An arginine stands near the start of a helix crowded with lysines and glutamates, offering a partner both a charged tip and a long stem to pack against. It belongs to our target, the PINc domain of the endoribonuclease Nob1 from Methanocaldococcus jannaschii.

The target sequence: VLDASAIIHGYNPIIEEGEHYTTPEVLEEIESKKIIVEQALDFGKLKIMSPNREYIKKVEEVVKKTGDNLSQQDIGVLALALNLNAILYTDDYGIQNVAKKLNIEVR

The starting binder, an antibody Fv: VH: EVQLVESGGGLVQPGRSLRLSCTASGFTFSKYAMDWVRQAPGKGLEWVAEIENALTNYHTEYAESVKGRFTISRDDSKSIVYLQMNSLRTEDTALYYCTRLYFFKFRYSFGFALDVWGKGTTVTVSS VL: DIQMTQSPSSVSASVGDRVTITCRASQSISGYLNWYQQKPGKAPKLLIYKASTLQSGVPSRFSGSGSGTDFTLTISSLQPEDFASYFCQQDDDLRLTFGGGTKVEME

The two are predicted to dock like this:
């Protein structure tokens, strides 16, 4: 699962191994890398998915306990990574802190 | 405009099956989770089932009272949500509403509410 | 499942009155509470979501408050069109549950 920070800072799902996922909210946030994202979608290397409500609620519970200020986009990528049991790519320390408490592998 | 129209209600005997349909119009159906809510005569509202959209891989949830007997499904190409009701009981007698679940995005959280309702279709289960 | 207890079950009021309806959850639902209005013979209508946010087109005389387990719907000055039944509903759990309803009747 790709957070906006990973894509903005140069992660290219076309050249990386495996299948990649992100949320609609992350795509709305990205301005500068749209061509790379469109190509990754066209090649089947990137899929747009949303987490189900169960995983959103689990992430929100952890965020409430830690007191971190995570945006809805941040909550969404964490929830999707939890839902899919996938590796989360992000440079955001707040996301990394919550991911650790959820036992989500971060790179 | 945004509309939900239920059909398929009727009078059936206990133990029989019935399938409700709900036709959606005026919005992009495939983007929304859809729910069924029922109301027994003179009673309050009872949530029955939900089916989420394709982005959530069509996740479903059921009230405990109907789990194993009812199946919610959807056809995004036709903008229809279905409720298959098997092993009907007299306590399933109600007006069945089709509803749209709206996903509200706040800066630091999410919310969900049933923002569009149909007029309902009546199901009567009696011998 | 999360039980929702509404009170009163009915209230008789006159036009211009301030009407207060309460809703109590069996466990904390944070602010994940919605309010619906149902006029006789009609489908329910969303009034308030996330405890206090008015749905588009809902008059400002309606307000919602509360968090945790205790929630309140207030009609500051009752109008003739406000005679209806009102339901609270939690969206904290995947399985949605409604309160038993409150009927607001003409005195």

Nothing here is measured in a lab: structures and outcomes alike come from computation. Binder residues are marked HC (heavy chain) or LC (light chain), unmarked residues are the target's, and numbering is sequential along each chain. Each step mutates the current lead, the best design so far.

What does HC K105R+Y108H do to the starting design? Both residues lie in CDR-H3, and neither has assignable contacts, because the starting antibody cannot be placed reliably on the target. The calculation is indifferent, and the start remains the current lead. Keeping one positive charge and exchanging one ring for another leaves the placement uncertain.

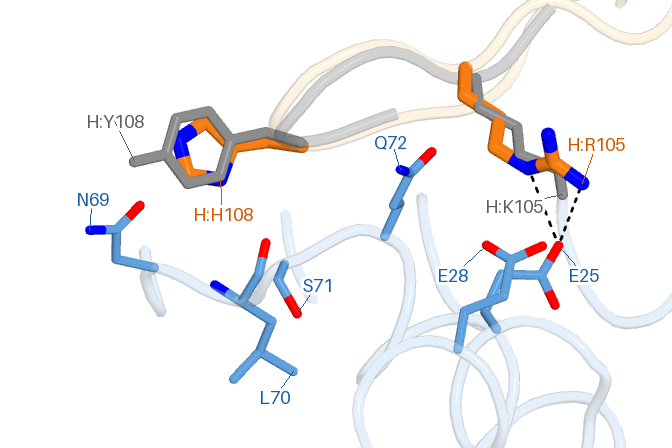
HC K105R+Y108H, with old side chains in gray, new ones in orange, and target E25, E28, N69, L70 and Q72 in blue. The close-ups each come from a single predicted structure, whose polar contacts are dashed; the text goes by what most predictions agree on, which may be fewer bonds.

What if two hydrophobic residues in CDR-H3 and CDR-L3 become polar, through HC F106S + LC L96D? The pair is disfavored by the calculation and dropped. Losing hydrophobic surface may matter, but there is no dependable pose in which to check.

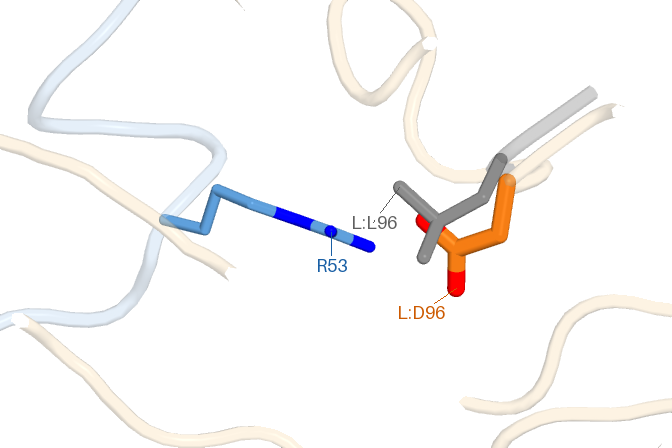
LC L96D beside target R53.

How does a broader change to the same loops fare, HC K105Y+F112E + LC D93W+L96W? It is disfavored too. With three new aromatic side chains and a relocated acid, the antibody still has no settled position, so contacts cannot explain the result.

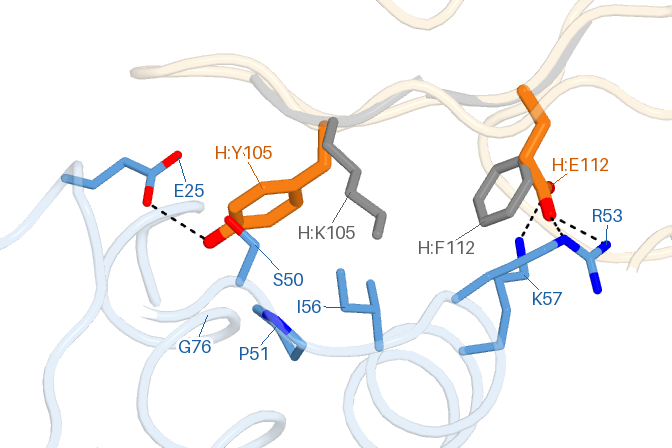
HC K105Y+F112E near target E25, R53, I56 and K57, with the old binder laid onto the new pose.

Does HC S109N, a somewhat larger polar side chain in CDR-H3, make a difference alone? The calculation disfavors it, and serine stays. The pose remains too uncertain to suggest why.

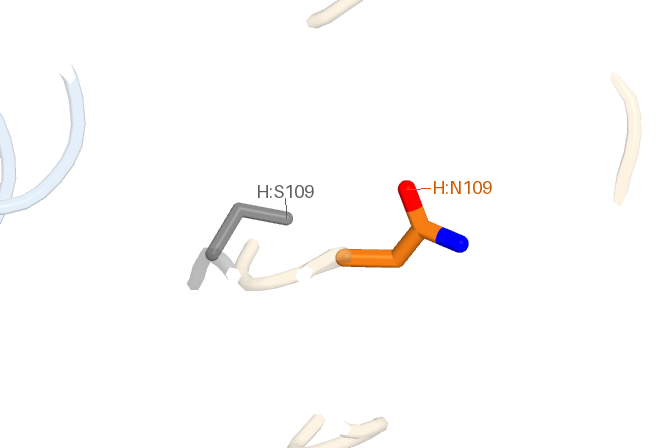
HC S109N, with the old binder laid onto the new pose and no target residue close enough to draw.

What follows from reversing a charge in CDR-L3 with LC D92K? This mutation is favored by the calculation and gives a new current lead. The antibody now takes a credible pose, in which LC K92 forms a salt bridge with E61. An aspartate there would face a like charge, so the reversal plausibly replaces repulsion with attraction.

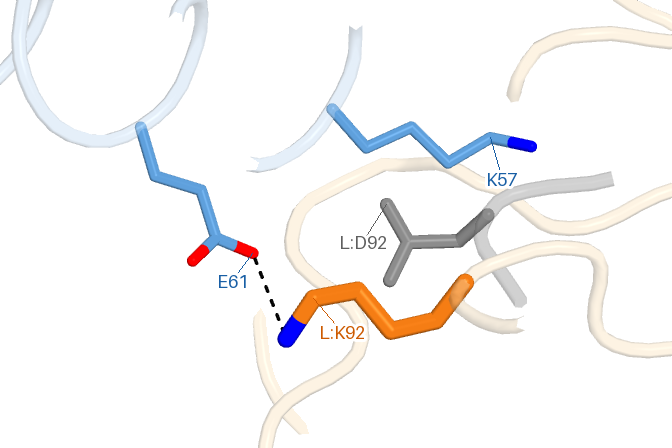
LC D92K beside target K57 and E61.

What about HC F112L + LC K92N, where the CDR-H3 phenylalanine rests against R53 and K57 and the lysine pairs with E61? The calculation strongly disfavors the pair, and it is discarded. The reliable pose disappears. Removing a broad ring and a salt bridge together probably takes away too much support, though their shares cannot be separated.

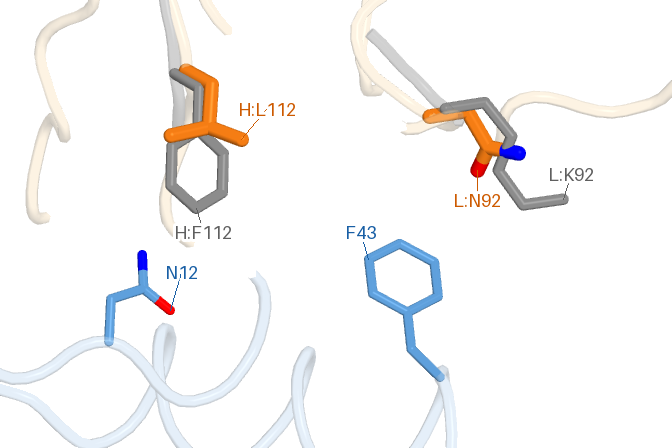
HC F112L + LC K92N near target N12 and F43, with the old binder laid onto the new pose.

HC T56 in CDR-H2 touches S50, and HC L101 in CDR-H3 touches R53, so what comes of HC T56V+L101F? It is favored, and both mutations are carried forward. HC V56 reaches N52 as well as S50, while HC F101 stays against R53. Elsewhere, HC F112 gains I56, LC K50 pairs with E60, and LC L94 replaces HC H59 against N52. The interface seems to settle more snugly, but neither mutation can claim that alone.

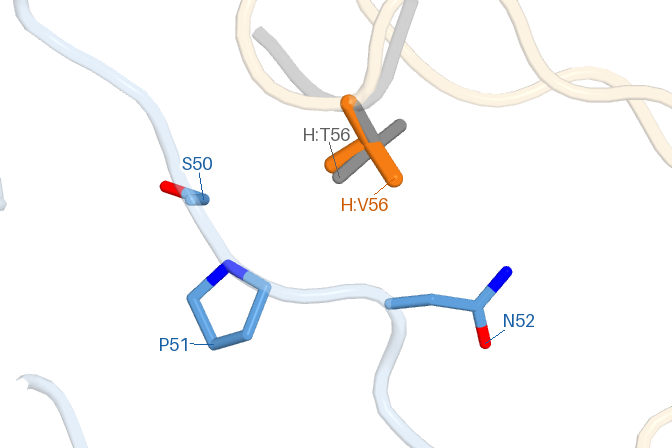
HC T56V beside target S50, P51 and N52.

How does HC K105R+F106L+Y108H fare in this pose? Beforehand, HC K105 pairs with E25 and touches Q72, the HC F106 backbone hydrogen-bonds to Q72, and HC Y108 lies against N69 and L70. The result is about level, so the current lead stands. Arginine keeps the lysine's contacts, leucine only grazes Q72, and histidine hydrogen-bonds to N69 and the L70 backbone. Lost CDR-H2 packing against I48 and S50, and a lost bridge from LC D91 to R53, may offset the new bonds.

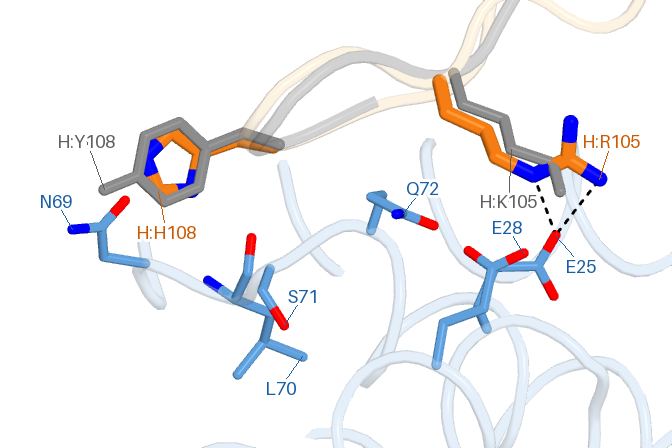
HC K105R+Y108H with target E25, E28, N69, L70 and Q72.

What do two tyrosines do, in HC N57Y+F110Y? HC N57 in CDR-H2 skims K47 and M49, while HC F110 in CDR-H3 nestles among I56, Q72 and I75, its backbone bonded to E60. The calculation has no real preference, and neither is kept. HC Y57 packs against M49 and HC Y110 adds hydrogen bonds to Q72, but HC F106 loses its bond to Q72 and LC K50 its bridge to E60. This looks like an even trade.

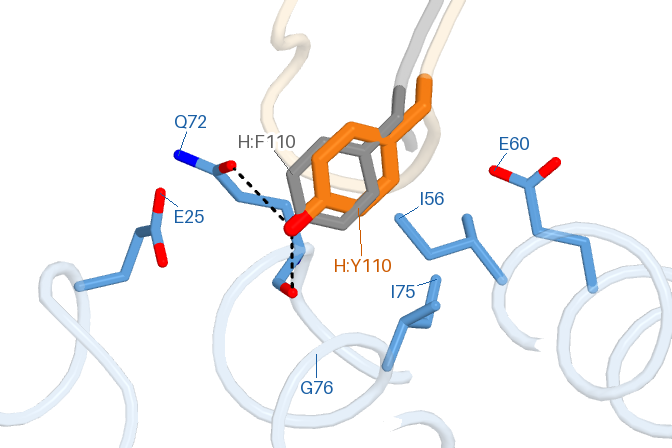
HC F110Y among target I56, E60, Q72 and I75.

What happens with HC V56H+K105H+S109H + LC Y32Q? The valine touches S50 and N52, the lysine meets E25 and Q72, and the serine brushes E60, Q72 and I75. The CDR-L1 tyrosine lies along K57 and hydrogen-bonds to its backbone and to E60. The set is heavily disfavored and dropped. No trustworthy pose survives, perhaps because contacts in three loops are disturbed at once.

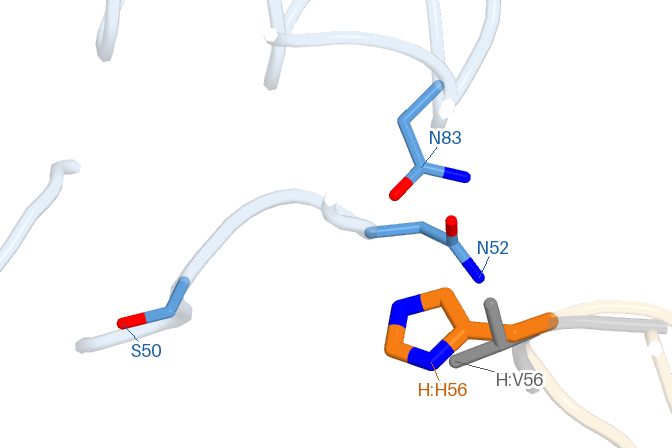
HC V56H near target S50, N52 and N83, with the old binder laid onto the new pose.

Where does HC F101L+F106L+R107K + LC K92F leave the design? HC F101 touches R53, HC F106 and HC R107 bond to Q72 through their backbones, and LC K92 pairs with E61. The calculation rates it about the same, and the current lead is unchanged. HC L101 still touches R53, and HC K107 keeps its backbone bond, though HC L106 does not. LC F92 gives up E61 for a backbone bond to K57. That salt bridge thus appears dispensable here, possibly because new links, including HC K105 to E28 and LC S30 to K64, compensate.

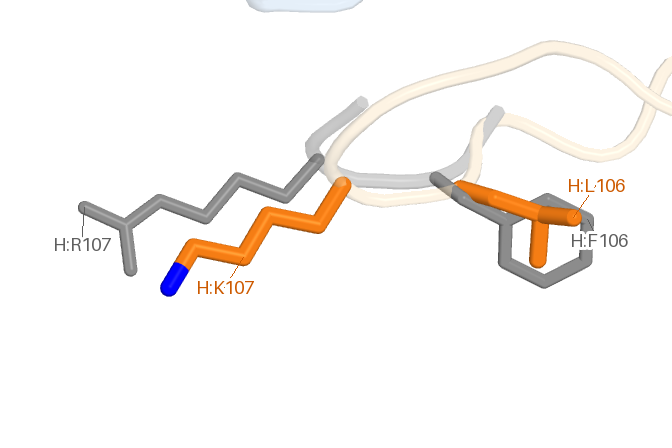
HC F106L+R107K, with no target residue close enough to draw.

What if HC F101D+R107Y replaces the ring against R53 with an acid, and the arginine whose backbone meets Q72 with tyrosine? The calculation disfavors the pair, which is set aside. HC D101 does form a salt bridge with R53, and HC Y107 retains the backbone bond. However, HC F112 loses I56, and the bonds from HC F106 to Q72 and LC S30 to E61 vanish. Hydrophobic packing may suit HC position 101 better than charge pairing, although the tyrosine could also be responsible.

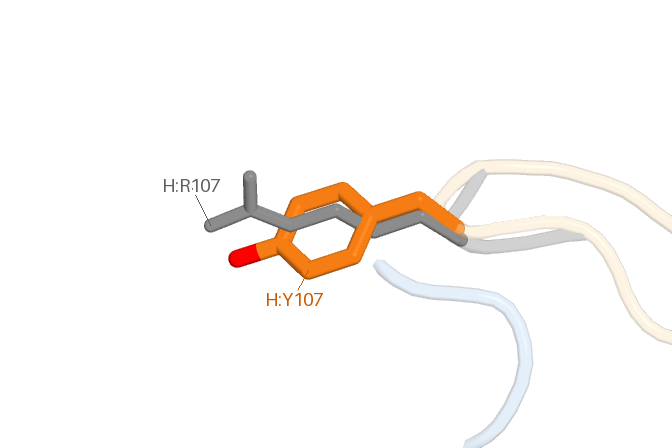
HC R107Y, with no target residue within drawing distance.

How does CDR-L3 respond to LC K92L+L94E, given that the lysine pairs with E61 and the leucine covers N52, R53 and E54? The change is disfavored and not kept. LC L92 bonds to K57 through its backbone, and LC E94 hydrogen-bonds to N52 but sits close to E54. Since losing the E61 bridge is tolerated in an earlier step, lost packing and acid-to-acid repulsion at LC position 94 are the likelier causes.

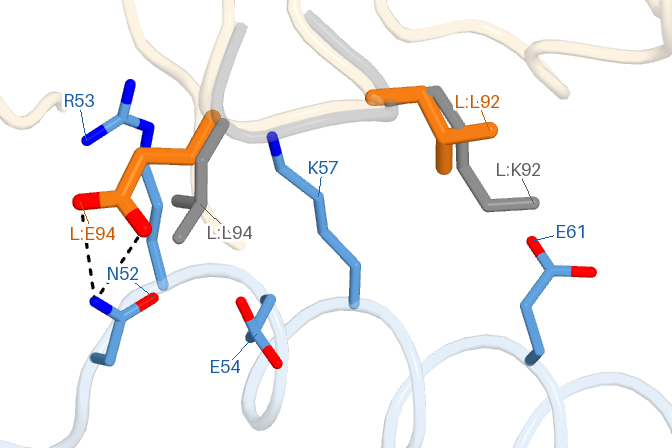
LC K92L+L94E with target N52, R53, E54, K57 and E61.

What is the effect of HC A54E+F103K+F106L+R107K? HC A54 in CDR-H2 and HC F103 in CDR-H3 have no lasting target contact, and the other two bond to Q72 through their backbones. The calculation favors this set, and all four join the current lead. HC K103 forms a salt bridge with E25 and HC K105 adds one with E28, although LC D91 loses R53. HC E54 makes no steady contact, HC L106 grazes Q72, and HC K107 keeps its bond. Extra positive charge by the acidic patch is a reasonable explanation, though no variant isolates it.

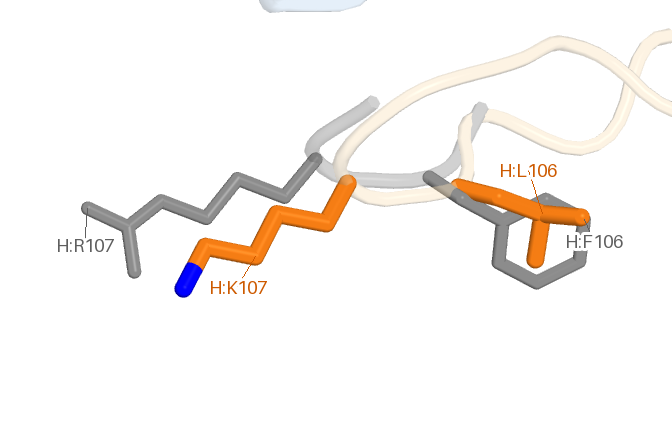
HC F106L+R107K, shown without target residues because none is near enough.

And HC K107R+F110Y+F112Y + LC K92N? Going in, HC K107 bonds to the Q72 backbone, HC F110 contacts I56, Q72 and I75, HC F112 spans R53, I56 and K57, and LC K92 pairs with E61. This combination is disfavored, so the current lead holds. HC Y110 loses I75, HC Y112 loses I56, HC R107 scarcely reaches Q72, and LC N92 trades E61 for a backbone bond to K57. HC K105 also lets go of E25. The hydroxyls may fit poorly near the isoleucines, but HC F110Y is tolerated in an earlier combination, so the blame is uncertain.

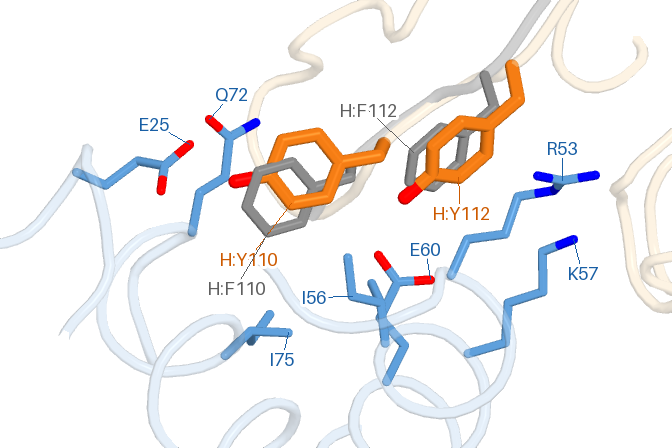
HC F110Y+F112Y with target R53, I56, K57, Q72 and I75.

What does HC K105R+Y108H+L114M bring to CDR-H3? The lysine now bridges E25 and E28 and touches Q72, the tyrosine rests on N69, and the leucine has no steady target partner. It is favored by the calculation and becomes the current lead. HC R105 preserves the lysine's contacts, HC H108 hydrogen-bonds to N69 and the L70 backbone, and HC M114 stays off the target. The first two mutations appear earlier in steps with no net gain. Here their bonds come without losses elsewhere, which may explain the difference, unless methionine helps indirectly.

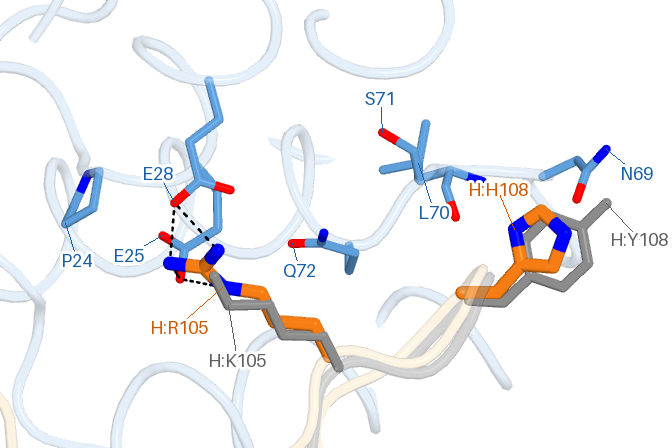
HC K105R+Y108H with target P24, E25, E28, N69, L70 and Q72.

What about HC Y102N + LC T53I, at CDR-H3 and CDR-L2 positions with no persistent target contact? The calculation slightly favors the pair, and both are kept. Neither new residue engages the target, while HC R105 loses E28 and LC Y32 loses its bond to the K57 backbone. The contacts do not explain this small gain.

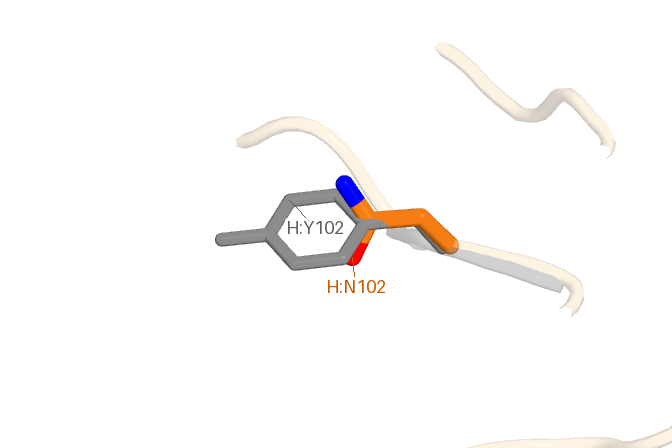
HC Y102N, with no target residue near enough to show.

What happens when HC F112Q puts an amide in place of the ring spanning R53, I56 and K57? The mutation is disfavored, and phenylalanine stays. Glutamine reaches only R53, and contacts gained elsewhere, including HC R105 with E28, do not make up for it. As a single mutation, this is direct evidence that the calculation prefers the ring here, probably for its broad nonpolar face.

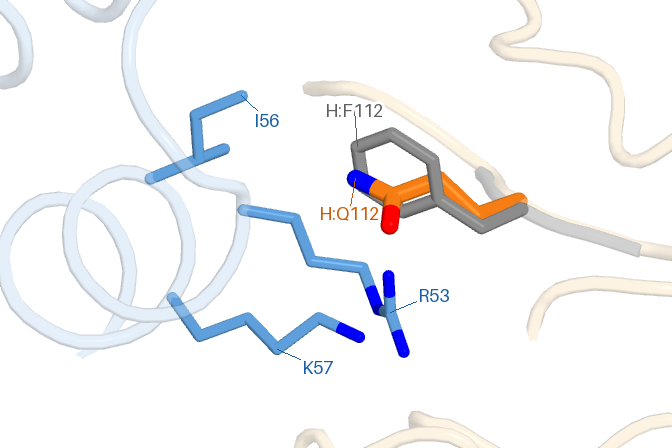
HC F112Q beside target R53, I56 and K57.

The best design overall carries HC A54E+T56V+L101F+Y102N+F103K+K105R+F106L+R107K+Y108H+L114M and LC T53I+D92K. The calculation favors it far above the start and models its interface with confidence.

Its sequence: VH: EVQLVESGGGLVQPGRSLRLSCTASGFTFSKYAMDWVRQAPGKGLEWVAEIENELVNYHTEYAESVKGRFTISRDDSKSIVYLQMNSLRTEDTALYYCTRFNKFRLKHSFGFAMDVWGKGTTVTVSS VL: DIQMTQSPSSVSASVGDRVTITCRASQSISGYLNWYQQKPGKAPKLLIYKASILQSGVPSRFSGSGSGTDFTLTISSLQPEDFASYFCQQDKDLRLTFGGGTKVEME

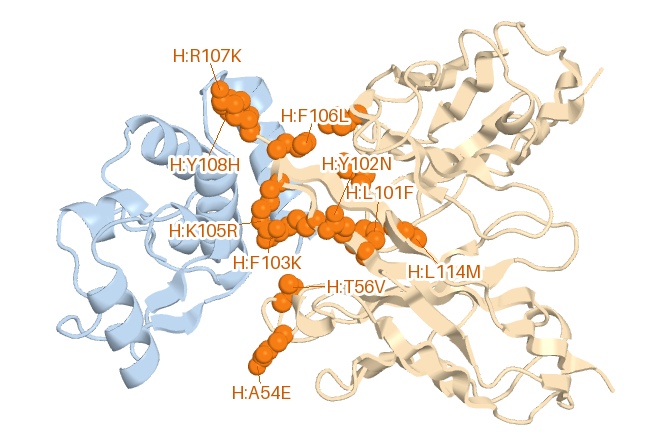
The whole final complex, with the target in pale blue, the binder in pale orange, and side chains that differ from the start as orange spheres.

The predictions favor a binder that meets R53 with both charge and packing. HC E50 and HC E52 supply salt bridges, while HC F101, HC F112 and LC L94 provide hydrophobic contact. Phenylalanine suits HC position 112, where it also covers I56 and K57, and an aromatic ring at HC position 110 extends the packing toward Q72 and I75. In CDR-H2, the nonpolar HC L55 and HC V56 lie along the stretch from I48 to N52.

Around this center, the predictions favor positive side chains facing the target's acids: LC K92 at E61, LC K50 at E60, and HC K103 and HC R105 at E25. LC Y32 joins K57 and E60, HC H108 offers hydrogen bonds to N69 and L70, and HC position 107 holds Q72 through its backbone, a bond several side chains allow.

On the same computed evidence, avoid acids at LC positions 92 and 94, near E61 and E54, avoid trading the HC F112 ring for a polar side chain, and be wary of removing several contacts together. A new salt bridge or hydrogen bond need not improve predicted binding when existing packing is lost along the way.